Engineer: How does an antibody hold a surface where exposed prolines and other nonpolar side chains lie among arginines and glutamates? That is the problem on this HTH hxlR-type domain-containing protein.

The target sequence is MKKTKLSSTNQVNKTYLEDVCMGAYALGIIGSRWKFSIFFYLKDRPMRFSELKQSVQGITERMLALNLTEMERDKLLTRTVFAEVPVRVVYELTPIGMALTPVWDQLGNWGMQHKDIVSEDESKSM

The starting Fv is VH: QVQLVQSGAEVKKPGASVKVSCKASGYGFNEDYFHWVRQAPGQGLEWMGRIVPVGGYAKYAPRLQDRVTMTRDTSTSTVYMELSSLRSEDTAVYYCARTRTPKYDYWGQGTTVTVSS VL: DVVMTQSPLSLPVTLGQPASISCKSSQSLGSDPDYYILNWFQQRPGQSPRRLIYWATNRDSGVPDRFSGSGSGTDFTLKISRVEAEDVGVYYCMQTLKIPYTFGQGTRLEIK

Here is the predicted structure of the unmutated complex.
């Protein structure tokens, strides 16, 4: 993220806030449900844009392109360009992108537990 | 220069465990996948599993899943493979391999593990 | 598991002549016709394996251009246009599409 030198009060406060806000930092990187869906398919194999568009239900070309660009900027995946006509581009998770697997799994587990609690409460109130 | 240097040969008895190390040189340790592949005498190659150092996330071949553990030490740029409950069939050369997808593939020199009674 | 079947298992070749090694997978190795998750490795006598080809057709850095890969679906081929003495060794195909990743049995290339 950044190289911090502790030389002023502002810099010390900024360093402290970034350290205690790593959850917020992570959410800024992964906080799009489209990124989870893209991850879900890329964790198994490299894919072209058209394959991802076909696989990720409900995503538009604009949203897919935006999310892939952000994921590449954040080093979660790489683009491999094959020199041909038309140009072929393949997306693949980086190691740090692949390392999100247990994070997504835990989020999914929490989501399932939360959904069960909410659904159970609705049944009881009926 | 990117190199992988593995720990030395080991002789073990059935039922013991072995832990093989693989030290990576060069930058980018956290940007790579590391694999372990073994080769029994006179046999082909068998993939054992993969670890990503930058989170310690490992994925194992299902048939070895209950006996293999892969770990890393980021401060020494080293990955480890530990195989427990050794059998004579585990006698093999154990290779680590480092990949940065798709374009880079580097292999260690191999570590001979002999399991004999 | 995806089974990788190589042929021939033994390949004696005269120096300077072409060589061809087949690899067949029990399942398709890609859903996009332009690439397949199939790799080729060379293991020279007494040495560690070295990747030659990735994604069916792409040579690794430093691999001589006499090596080429081709194929699609389940059928893949490694070709050596002119065999040299340094090419002696065992050649393996490997799929990395589905865990567990699997290798072919190996093809031993030797000079007649």

Analyst: All structures and binding effects here are computed predictions, not measurements. HC and LC mark the binder's heavy and light chains, each numbered sequentially.

Engineer: Take HC V54L, in CDR-H2, where valine rests on the target's helical Pro95 and Ile96. Is predicted binding stronger or weaker?

Analyst: Stronger, so this candidate becomes the parent for further mutations. Leucine keeps Ile96 but leaves Pro95. HC Glu31 gains a salt bridge to target Lys75, while HC Tyr33 loses its hydrogen bonds to the target backbone. These mixed changes offer no clear explanation.

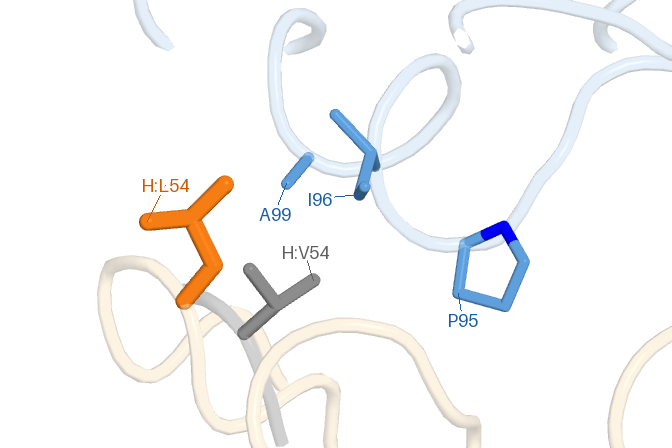
HC V54L, with the old side chain gray, the new one orange, and target Pro95, Ile96 and Ala99 blue. Only one of the repeated predictions is pictured each time, with dashes for its possible hydrogen bonds; the text counts only contacts that most of the models share.

Engineer: LC Asn58, in CDR-L2, only grazes target Phe82. Would binding suffer with N58W?

Analyst: No, it is predicted to hold steady, and the parent stays. Tryptophan lies against Phe82, but LC Ser31 and Tyr35 lose hydrogen bonds to target Glu51, possibly offsetting the aromatic contact.

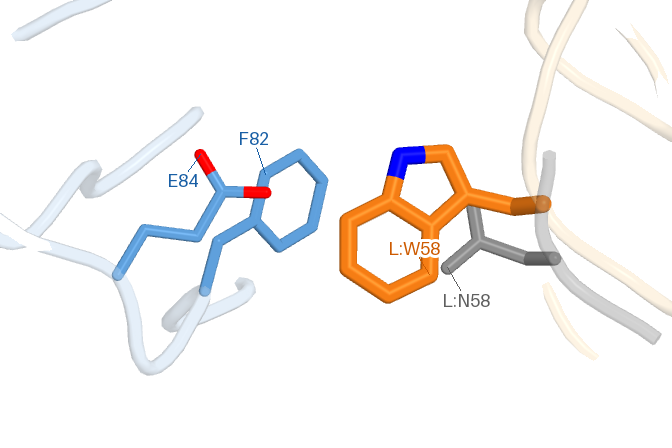
LC N58W beside target Phe82 and Glu84.

Engineer: Consider LC Y35F/L97Y. Tyr35, in CDR-L1, hydrogen-bonds to target Arg45 and Glu51 and contacts Pro46, Arg48 and Val90. Leu97, in CDR-L3, leans on target Arg45. Would this candidate lose grip?

Analyst: No, its modelled grip tightens, and it becomes the parent. Phe35 keeps the packing without the hydroxyl's bonds, while Tyr97 stays against Arg45 and adds a backbone hydrogen bond to it. HC Tyr33 also regains its bonds, though the HC Glu31 salt bridge goes. The ring seems sufficient at LC 35, but neither mutation can be credited alone.

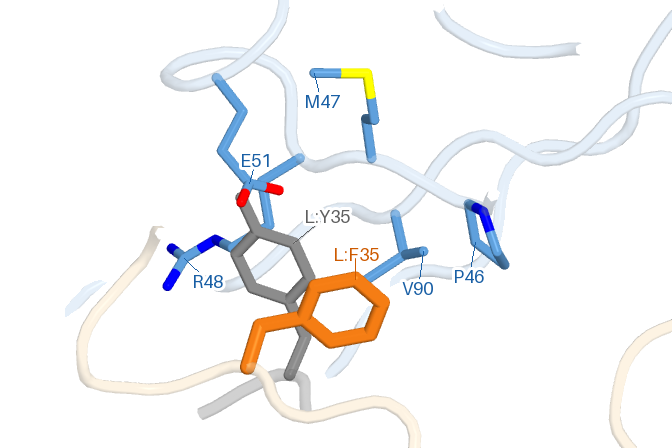
LC Y35F near target Pro46, Arg48, Glu51 and Val90, with the old binder laid onto the new pose.

Engineer: In HC Y57R/LC S31I, the CDR-H2 tyrosine being replaced covers target Met98, Thr101 and Pro102, and the CDR-L1 serine hydrogen-bonds to target Glu51. Stronger or weaker?

Analyst: Weaker, by prediction. Arginine keeps Thr101 and forms a salt bridge with target Asp105, but abandons Met98 and Pro102. Isoleucine cannot make the serine's bond, and LC Tyr97 loses its bond to target Arg45. Either mutation could be responsible.

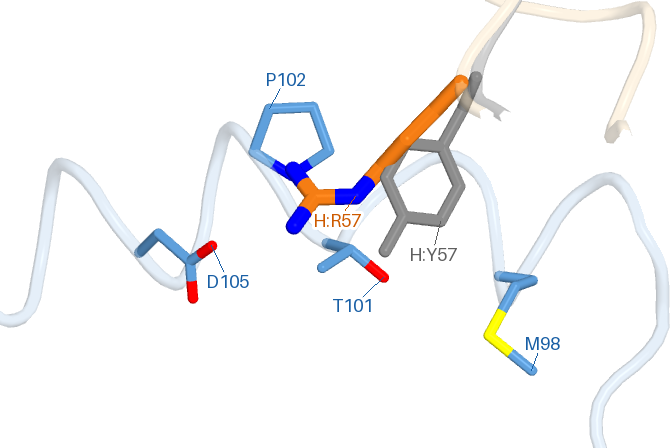
HC Y57R with target Met98, Thr101, Pro102 and Asp105.

Engineer: LC Asn58 now sits against target Phe82. Would N58T hurt binding?

Analyst: No, computed binding is about level, so the parent stands. Threonine only brushes Phe82, and LC Ser31 adds a backbone hydrogen bond to target Glu51. Alongside the tryptophan result, this suggests that contact from LC 58 matters little.

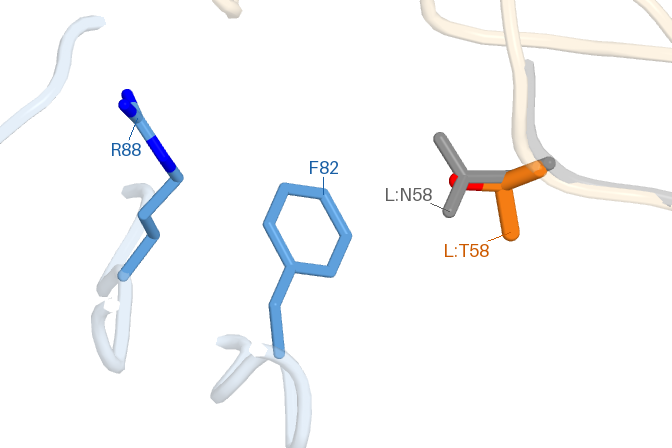
LC N58T near target Phe82 and Arg88.

Engineer: LC Tyr97 has both packing and a backbone hydrogen bond with target Arg45. Would Y97E loosen the grip?

Analyst: Yes, the predicted grip loosens greatly. Glutamate still touches Arg45 and forms a salt bridge, but the backbone bond disappears. The charge pair may not repay the cost of stripping water from a carboxylate and removing the ring.

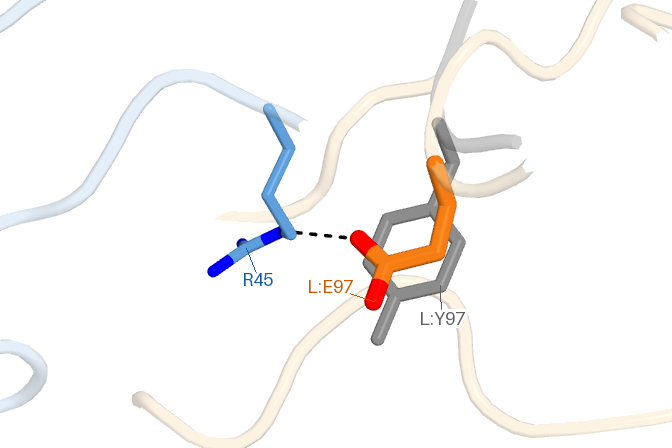
LC Y97E beside target Arg45.

Engineer: HC Tyr33, in CDR-H1, hydrogen-bonds to the backbone of target Leu93 and Thr94 and nestles against Thr94, Pro95 and Met98. Which word fits Y33Q, stronger or weaker?

Analyst: Weaker, by a large predicted margin. This candidate cannot be placed reliably on the target, so its contacts are unknown. Presumably glutamine cannot replace a ring that both packs and positions a hydroxyl.

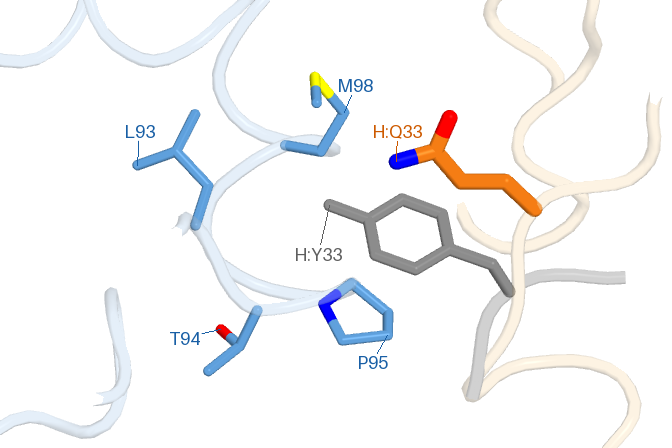
HC Y33Q with target Leu93, Thr94, Pro95 and Met98.

Engineer: HC Val52, in CDR-H2, contacts target Pro95 and Met98, while framework LC Tyr54 skims target Phe82. Would binding suffer with HC V52Y/LC Y54L?

Analyst: Yes, it is expected to suffer. Both replacements keep those contacts, but HC Tyr33 loses its bond to target Thr94 and HC Tyr57 leaves Met98. The bulkier HC 52 may crowd its neighbours, although the LC mutation could also contribute.

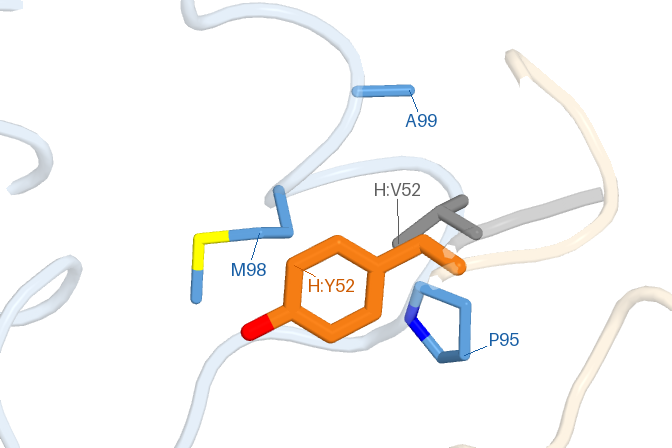
HC V52Y near target Pro95, Met98 and Ala99.

Engineer: HC Y33E puts an acid where tyrosine meets the target's backbone, Pro95 and Met98. Would it lose grip?

Analyst: Yes, its modelled grip slackens. Glutamate scarcely reaches Pro95 and loses the backbone bonds, though HC Arg100 picks one up at target Leu93. As with glutamine, a flexible polar chain seems a poor substitute on this largely nonpolar patch.

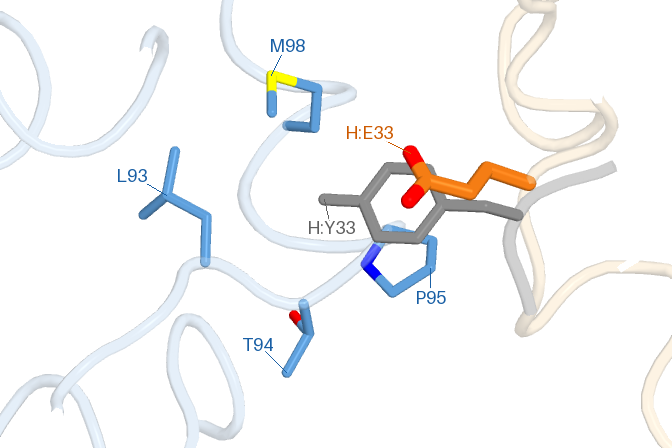
HC Y33E with target Leu93, Thr94, Pro95 and Met98.

Engineer: LC Ser31 hydrogen-bonds to target Glu51. Is S31T stronger or weaker?

Analyst: Neither; the predictions are about equal, and the parent is retained. Threonine makes the same bond, so its hydroxyl probably does the same job, with room for the extra methyl.

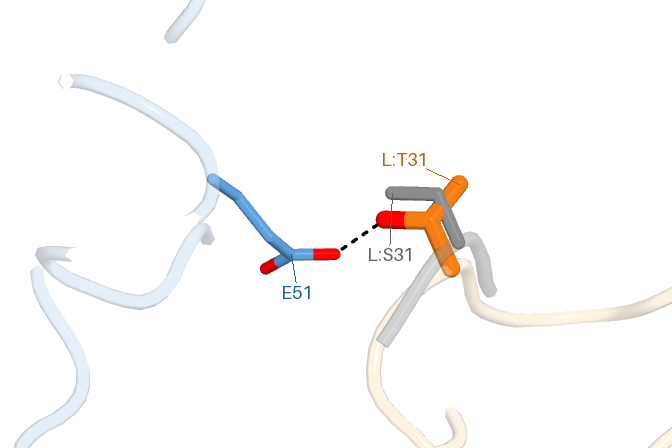
LC S31T beside target Glu51.

Engineer: HC Leu54 now touches target Ile96 and Ala99. Would returning to valine, L54V, harm binding?

Analyst: No, predicted binding actually improves, making this the parent. Valine keeps Ile96 and trades Ala99 for Pro95. The opposite swap is favored before LC Y35F/L97Y is present, so the preference may depend on the surrounding interface. The contacts do not settle why.

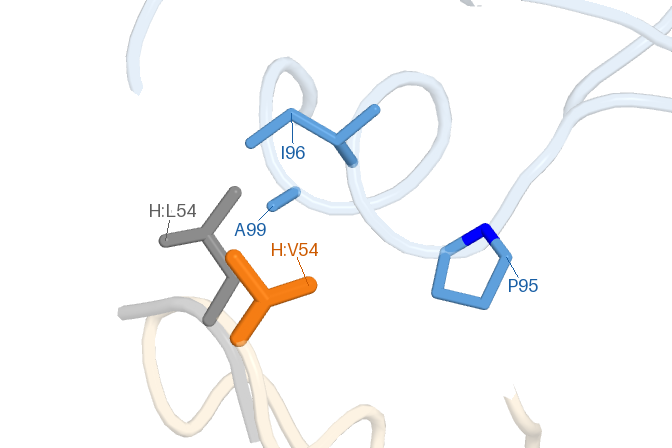
HC L54V with target Pro95, Ile96 and Ala99.

Engineer: HC Y33L/Y57M replaces the tyrosine bonded to the target backbone and the one spanning target Met98, Thr101 and Pro102. Would the grip weaken?

Analyst: Yes, the computed grip loosens. Leucine keeps target Pro95 and Met98 but makes no hydrogen bonds, and methionine retains only Thr101. Despite contacts gained elsewhere, nonpolar bulk seems insufficient for this pair, though their separate costs are unknown.

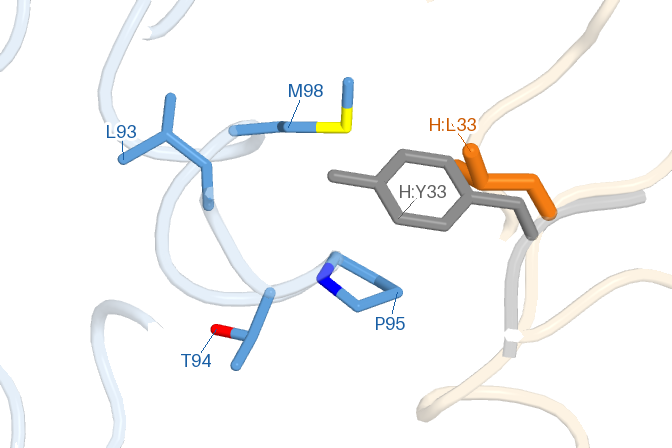
HC Y33L with target Leu93, Thr94, Pro95 and Met98.

Engineer: LC Asp34, in CDR-L1, has a salt bridge and a backbone hydrogen bond with target Arg88, while LC Tyr97 holds target Arg45. Is D34S/Y97L stronger or weaker?

Analyst: Weaker, in the model. Serine keeps the backbone bond and adds a hydrogen bond to target Arg48, but forfeits the salt bridge. Leucine touches Arg45 without the backbone bond. Either loss might explain the decline.

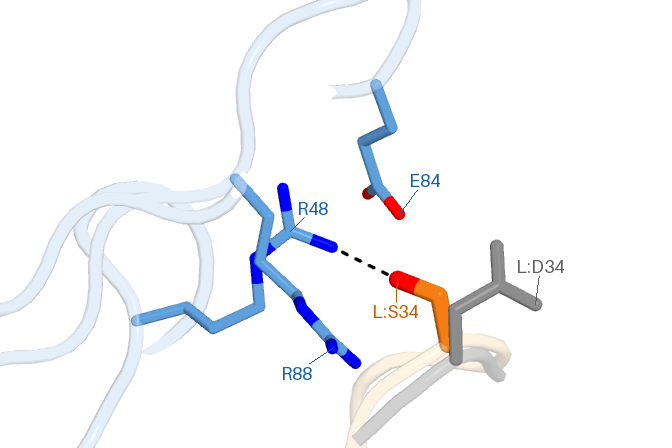
LC D34S near target Arg48, Glu84 and Arg88.

Engineer: LC Ile37, in CDR-L1, lies against target Arg45 and Pro46, and LC Asn58 against target Phe82. Would binding suffer with I37L/N58R?

Analyst: No, it is predicted to hold steady, leaving the parent unchanged. Both keep their packing, though LC Trp55 leaves Pro46. The arginine pairs with target Glu84 but approaches target Arg88, so attraction and repulsion may cancel.

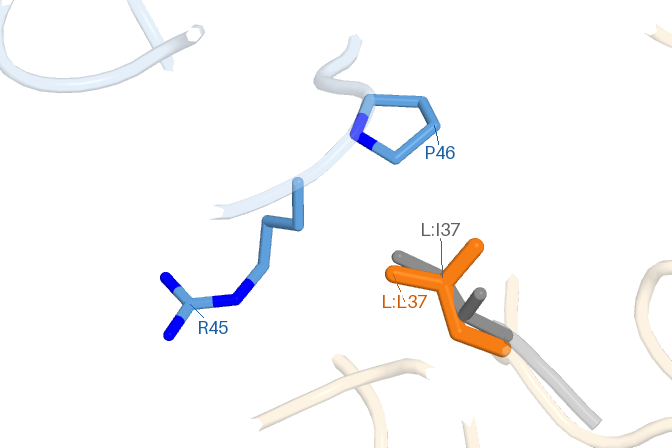
LC I37L beside target Arg45 and Pro46.

Engineer: Which candidate ranks highest overall?

Analyst: The one carrying LC Y35F/L97Y, with HC 54 back at valine. It is predicted to bind far better than the start, with moderate confidence in its interface.

Its sequence is VH: QVQLVQSGAEVKKPGASVKVSCKASGYGFNEDYFHWVRQAPGQGLEWMGRIVPVGGYAKYAPRLQDRVTMTRDTSTSTVYMELSSLRSEDTAVYYCARTRTPKYDYWGQGTTVTVSS VL: DVVMTQSPLSLPVTLGQPASISCKSSQSLGSDPDFYILNWFQQRPGQSPRRLIYWATNRDSGVPDRFSGSGSGTDFTLKISRVEAEDVGVYYCMQTYKIPYTFGQGTRLEIK

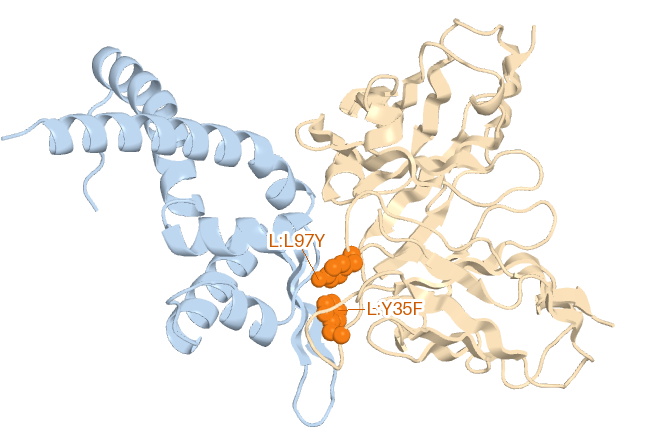
The whole final complex, with the target pale blue, the binder pale orange, and side chains differing from the start as orange spheres.

Engineer: What does this target want from a binder?

Analyst: Around the target's Pro95 helix, the predictions favor tyrosine at HC 33 for packing and backbone bonds, with a modest aliphatic residue at HC 54. Paired mutations suggest, less firmly, a compact HC 52 and an aromatic HC 57.

Around target Arg45 and Pro46, they favor LC Phe35 and Tyr97 together, with LC Trp55 and an aliphatic LC 37 alongside. The preferred design also offers a hydroxyl at LC 31 to target Glu51 and an acid at LC 34 to target Arg88, while LC 58 tolerates variety. Avoid trading the interface tyrosines for charged or flexible side chains: those candidates are predicted to bind more weakly, even when a new salt bridge forms.